Mutants of a minibinder against a DUF7660 domain-containing protein

The target was a DUF7660 domain-containing protein from Bacillota: MKKTLFELVNDVTDEITFLNFINELHKDRLENSDWENNSIESFLEAIHDWGKASINGLEFYEKPDNSWKRCAQILYMGKIYE

The starting binder was: SEEEKAQRRIELEEQLFLAAADYWRAERLYNEAVAAGDEESAAFYRQKMEEAMQLAKELHDMLEELEAQ

Structure prediction before any mutation:
């Protein structure tokens, strides 16, 4: 069973697993048409907007302590946030 | 089984992550509606914020219950 992109984000703990996530995100962009953001400009806007909105977390969501994982979450939102 | 429990945890964590994202998306749209004076849209997105927060609470409680078994 292949891991989903969300599962791959959760696996990120260091540079190597982060780069693996980037590779899989790239493949997902090539293989799937369900992205919310379809230009470099909208992708960058989405990751910035979500990243900024989520800095302080929510009552029921905690920002991860691991910076590689946090960066992966931000990039993942480039696909699904808008 | 332990495999089933682990899979369920991942599913709930994803749903919680998405509910949090829905909250922030609705908050942005609410703020835009207020700035535009669009009272109907503001009320709609305020309700969406409340729904997302309630769902996040429910998912968090489910995760706590799952972790306690």
């Amino acid at each position: 069973m292949k891991k989903t992109l969300f599962e791959l984000v959760n696996d990120v703990t260091d540079e190597i697993t982060f780069l693996n996530f980037i590779n899989e995100l790239h493949k997902d962009r090539l293989e799937n048409s369900d992205w919310e953001n379809n230009s470099i400009e909208s992708f960058l806007e989405a990751i910035h907007d979500w990243g900024k909105a989520s800095i302080n977390g929510l009552e029921f969501y905690e920002k991860p302590d691991n910076s590689w994982k946090r960066c992966a979450q931000i990039l993942y939102m480039g696909k699904i946030y808008e | 089984s332990e495999e089933e429990k682990a899979q369920r945890r991942i599913e709930l964590e994803e749903q919680l992550f998405l509910a949090a994202a829905d909250y922030w998306r609705a908050e942005r749209l609410y703020n835009e509606a207020v700035a535009a004076g669009d009272e109907e849209s503001a009320a709609f997105y305020r309700q969406k914020m409340e729904e997302a927060m309630q769902l996040a609470k429910e998912l968090h409680d489910m995760l706590e219950e799952l972790e306690a078994q």

Every structure and outcome described here was computed rather than measured, and remains an unverified prediction.

We begin with E14S/F17R, whose complex with the target was likely far looser than that of its parent, the starting binder. In the parent, E14 touched target F6, while F17 nestled among target F6, W50, Y61, Q73, Y76 and M77. The mutant could not be placed reliably. Burying a charge in that largely hydrophobic pocket was plausibly costly, though the two mutations were not separated.

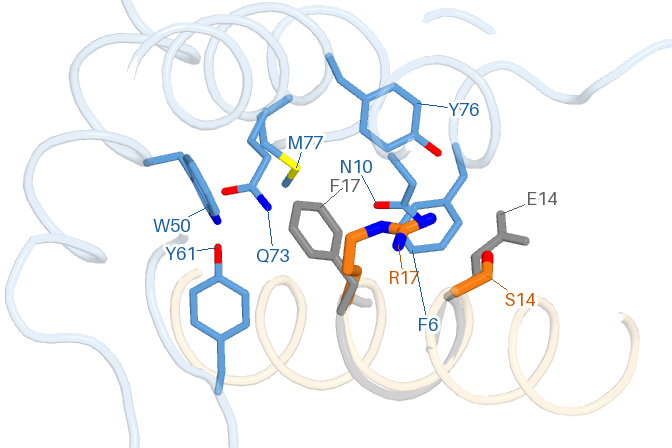
E14S/F17R laid onto the parent's pose, with old side chains gray, new ones orange, and target residues, including F6, W50, Y61 and Y76, blue. Each close-up shows one of several predicted models, with close polar atoms joined by dashes; the text goes by what most predictions agree on, which may be fewer bonds.

W24Y likely made the binder looser than the parent. On the binder's first helix, W24 lay against target W50, A53, S54, G57, L58 and Y61, and hydrogen-bonded to the A53 backbone. Tyrosine bonded to the target backbone at G57 and L58 instead, but lost W50 and Y61. Apparently neither those bonds nor a new contact between binder R28 and target D49 could replace the larger ring.

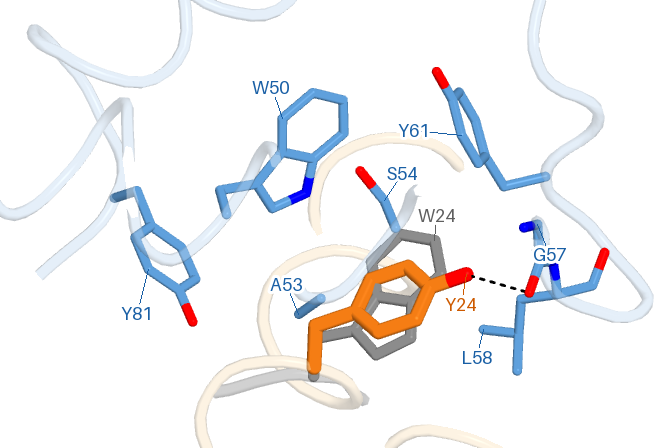
W24Y beside target W50, A53, G57, L58 and Y61.

With E13A, the binder was expected to hold the target about as strongly as before. Alanine touched target F6 just as glutamate had, suggesting that the acidic group added little. The starting binder remained the parent.

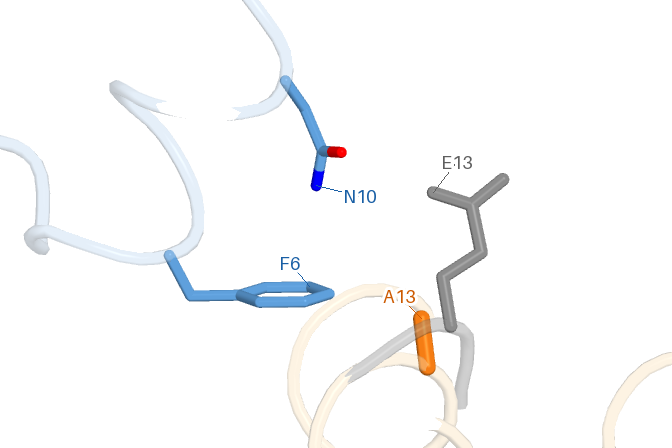
E13A beside target F6 and N10.

A quick look at E14H: it seemed to help predicted binding. Histidine kept this first-helix position against target F6 and added a hydrogen bond to target Y76. A ring that can both pack and hydrogen-bond probably suited these aromatic neighbours. This mutant became the parent.

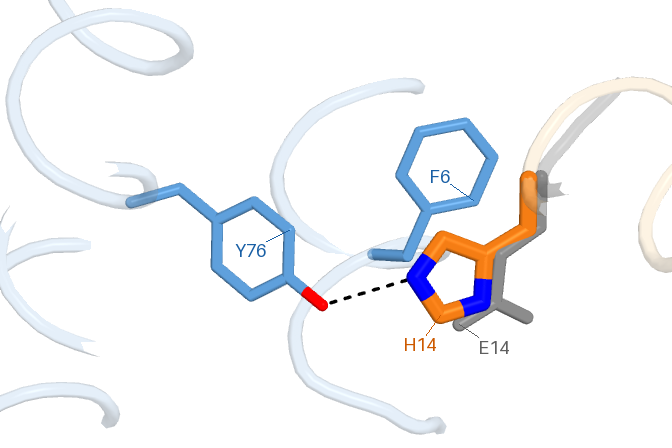
E14H with target F6 and Y76.

Next, E50K: no real change in predicted binding. Neither side chain at this second-helix position made lasting contact with the target, which may be why reversing the charge mattered so little.

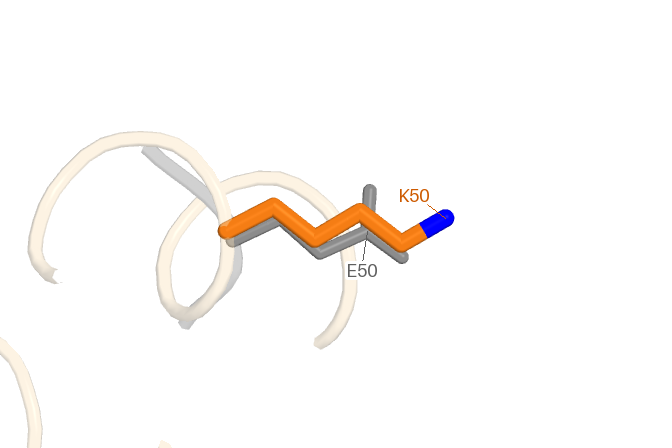
E50K, with no target residue near enough to draw.

The complex bearing Y45W was likely no different in strength from the parent's. Also on the binder's second helix, neither ring engaged the target consistently. The parent still carried only E14H.

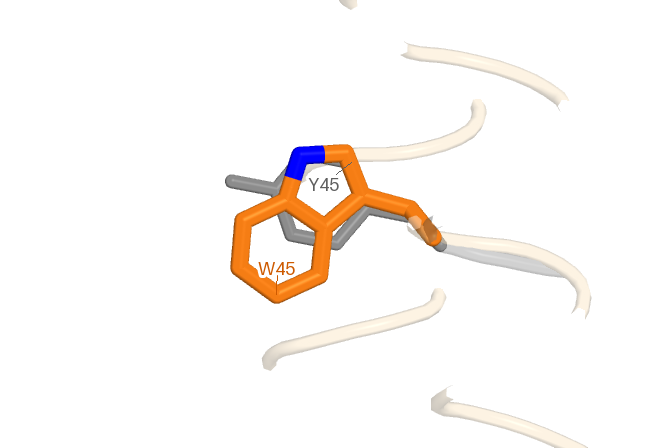
Y45W, with no target residue within drawing distance.

L16D/L18V likely made the binder neither tighter nor looser. Binder position 16 only grazed target F60, whether leucine or aspartate. The shorter valine drew back from target I80, and binder A20 lost target Y61, while binder H14 settled against target Y76. These shifts may have been minor or may have cancelled out, and the pair was not kept.

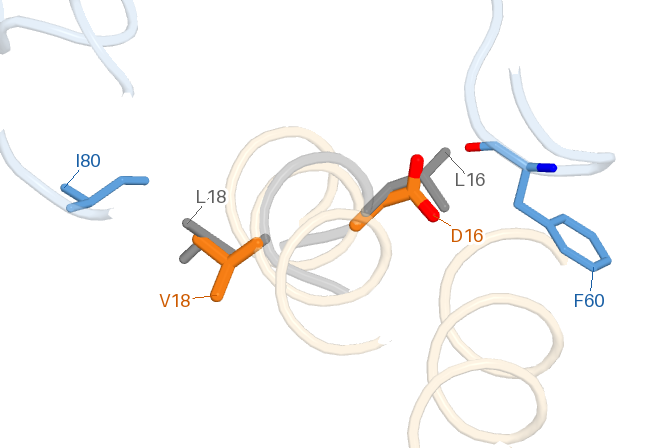
L16D/L18V with target F60 and I80.

Given F17W, the binder was predicted to bind less strongly than the parent. Tryptophan retained most of phenylalanine's neighbours but lost target W50. Nearby, binder L16 gained contact with target F60 as binder A20 lost Y61. I would infer that the bulkier ring could not seat itself as well in the pocket.

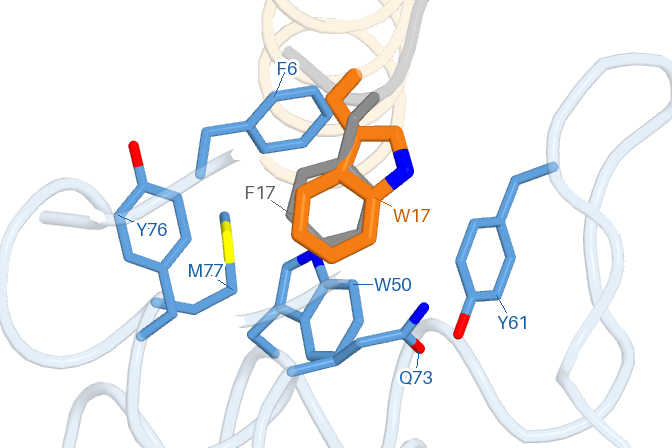
F17W among target F6, W50, Y61, Q73, Y76 and M77.

Briefly, W24H: it seemed to hurt modelled binding. Of tryptophan's broad patch on the target, histidine reached only L58, and the hydrogen bond to the A53 backbone disappeared. The smaller, more polar ring presumably could not span the site.

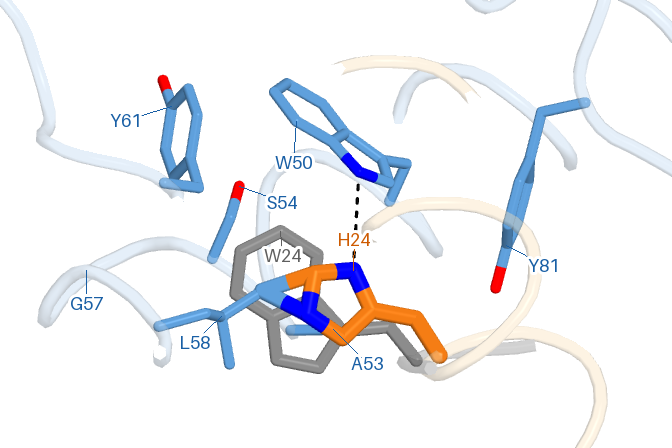
W24H beside target W50, A53, L58 and Y61.

Then E11R: essentially no change in computed binding. This first-helix position had no persistent target contact with either charge. Binder A20 lost touch with target Y61 at no apparent cost, and the parent stayed as it was.

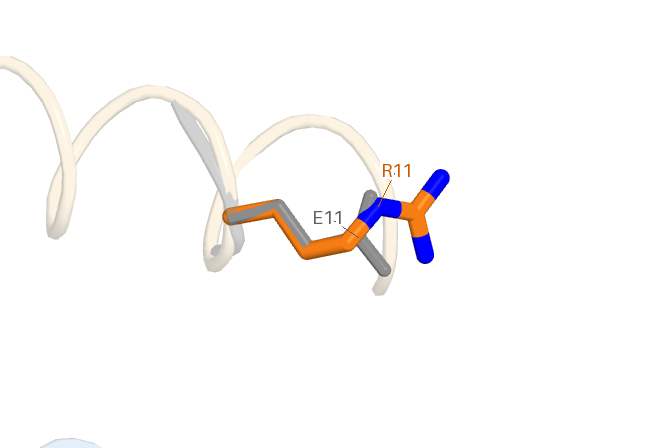
E11R, with no target residue close enough to show.

The complex formed with F17Y/K57R was likely looser than with the parent. Tyrosine lost target W50 and Y76, whereas arginine, on the second helix, rested on target F60 as lysine had. Binder L16 gained target F60, but binder A20 lost target Y61, and binder R25 lost its backbone hydrogen bond with target Y81. An awkwardly buried hydroxyl would explain the result, although neither mutation was tested alone.

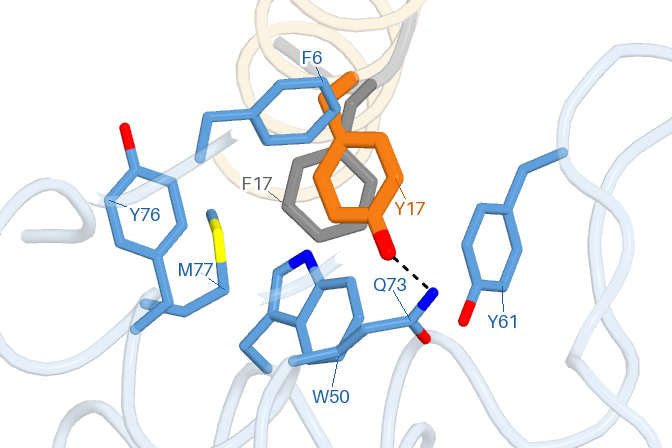
F17Y among target F6, W50, Y61, Q73, Y76 and M77.

I10Y likely made for a looser binder than the parent. Early in the first helix, isoleucine had leaned on target E7. Tyrosine also reached target F6 and T4, hydrogen-bonding to the latter. Farther along, however, binder L18 left target I80, and the salt bridge between binder R25 and target E82 broke. Perhaps accommodating the large ring shifted the helix.

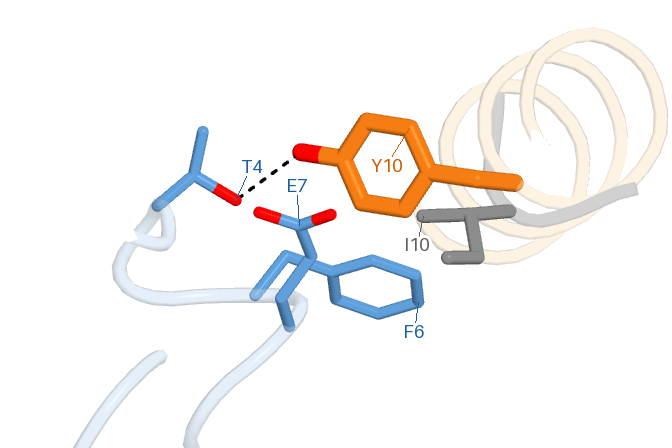
I10Y with target T4, F6 and E7.

With I10L instead, the binder was expected to bind about as strongly as the parent. Leucine kept target E7 and added F6, so a similarly sized aliphatic residue seemed acceptable, but the extra contact brought no evident benefit. It was not carried forward.

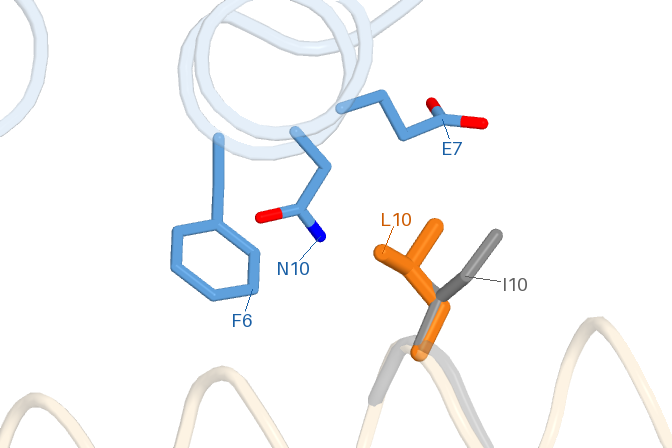
I10L with target F6, E7 and N10.

A quick word on L16I: it seemed to improve predicted binding. Where leucine had only brushed target F60, isoleucine packed against it, although binder A20 lost target Y61. The branching of isoleucine may have offered a better hydrophobic fit to the ring. L16I joined E14H in the parent.

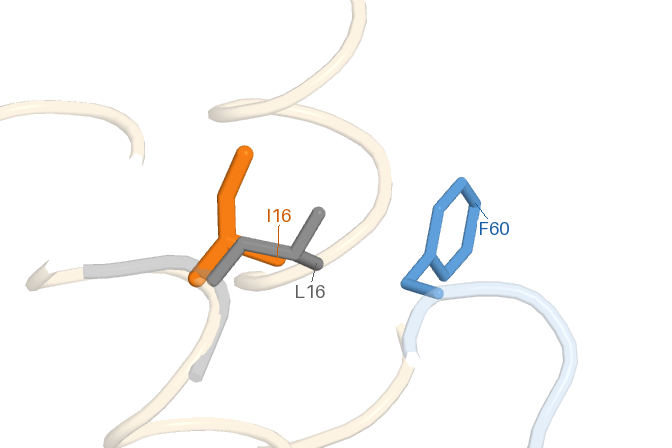
L16I beside target F60.

Now A20N/Y45W: a better binder, by prediction. On the first helix, A20 had scarcely reached target L58 and Y61. Asparagine lay against L58 and hydrogen-bonded to the backbone of target F60, while binder W24 gave up target G57. Binder position 45 still made no stable contact, and Y45W alone had been neutral in an earlier parent, so the gain probably came from the new amide. Both mutations passed into the parent.

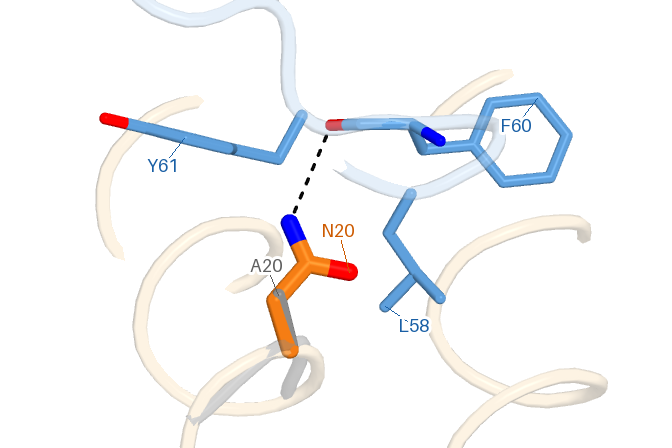
A20N with target L58, F60 and Y61.

The complex bearing E13D/N20R was likely much looser than that of this new parent. Aspartate still touched target F6, and arginine kept target L58 and the F60 backbone bond while adding packing against F60 and Y61. The contacts do not explain so large a drop, and we cannot assign it to either mutation.

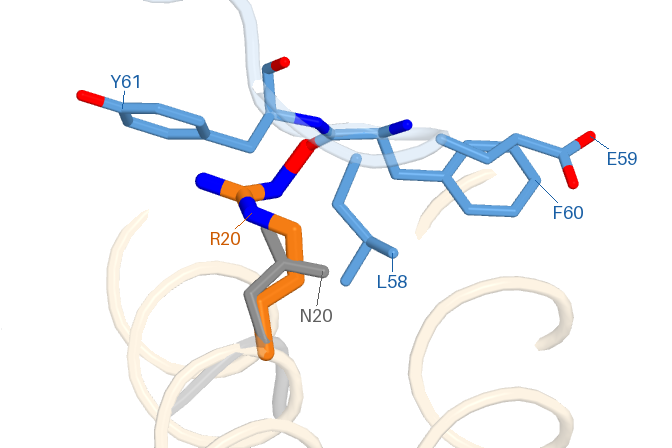
N20R with target L58, E59, F60 and Y61.

W24L likely loosened the binder relative to the parent. Leucine held on to target A53 and L58 and picked up Y81, but lost W50, S54, Y61 and the backbone hydrogen bond. Binder F17 and Y23 also lost target Y76 and L58, respectively, and binder R25 lost its backbone bond with target Y81. Hydrophobic character alone seemed insufficient here.

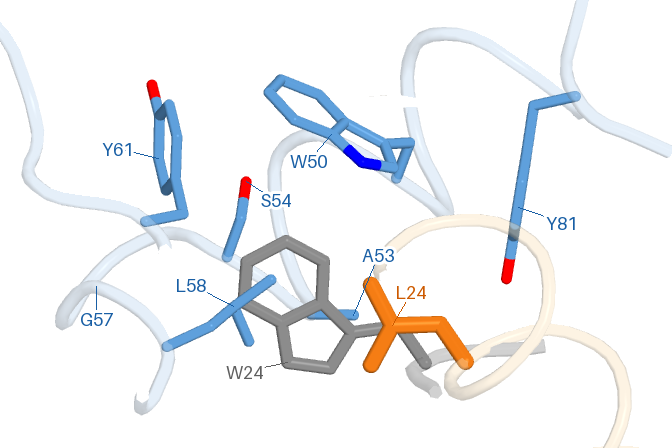
W24L beside target W50, A53, L58, Y61 and Y81.

When W24H was made in this same parent, the binder was predicted to bind far less strongly. Histidine again reached only target L58. This time binder Y23 also lost L58, and binder R25 lost both its packing and its backbone bond with target Y81, suggesting that tryptophan helped hold its neighbours against the target.

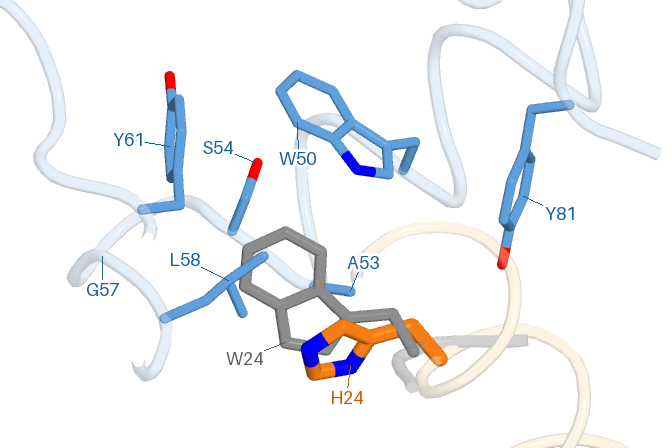
W24H with target W50, A53, L58, Y61 and Y81.

The best design overall carried E14H/L16I/A20N/Y45W and was predicted to bind far better than the start, with a confidently modelled interface. Its sequence was: SEEEKAQRRIELEHQIFLANADYWRAERLYNEAVAAGDEESAAFWRQKMEEAMQLAKELHDMLEELEAQ

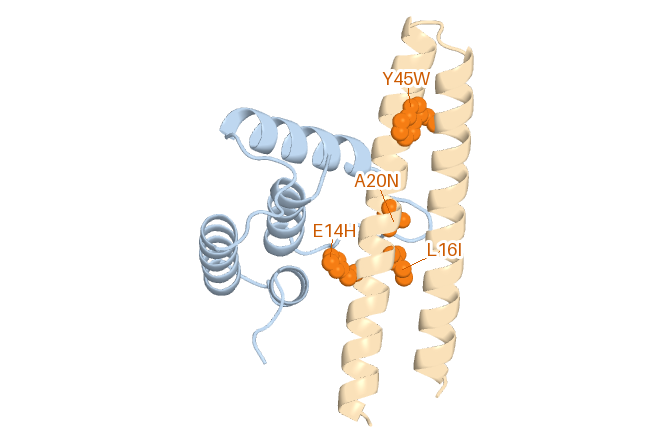
The whole final complex, with the target pale blue, the binder pale orange and the side chains of E14H/L16I/A20N/Y45W as orange spheres.

So what did this target want? The predictions favored two aromatic anchors on the binder's first helix: phenylalanine at 17, in the pocket lined by target F6, W50, Y61, Q73, Y76 and M77, and tryptophan at 24, spanning target W50 to Y61 and bonding to the A53 backbone. Around them, they favored histidine at 14 to hydrogen-bond with target Y76, isoleucine at 16 against target F60, probably asparagine at 20 for that residue's backbone, and a medium-sized aliphatic side chain at 10.

In the final model, binder Y23 and M53 covered target L58, binder M53, A56, K57 and H60 gathered around target F60, and binder A21, R25 and R28 engaged the target's terminal Y81 and E82, though none of these was mutated alone. The substitutions tried at binder positions 11, 13, 45 and 50 made little difference on their own. The predictions argued against replacing either anchor, even with another aromatic residue, against tyrosine at 10, and against the pair E13D/N20R.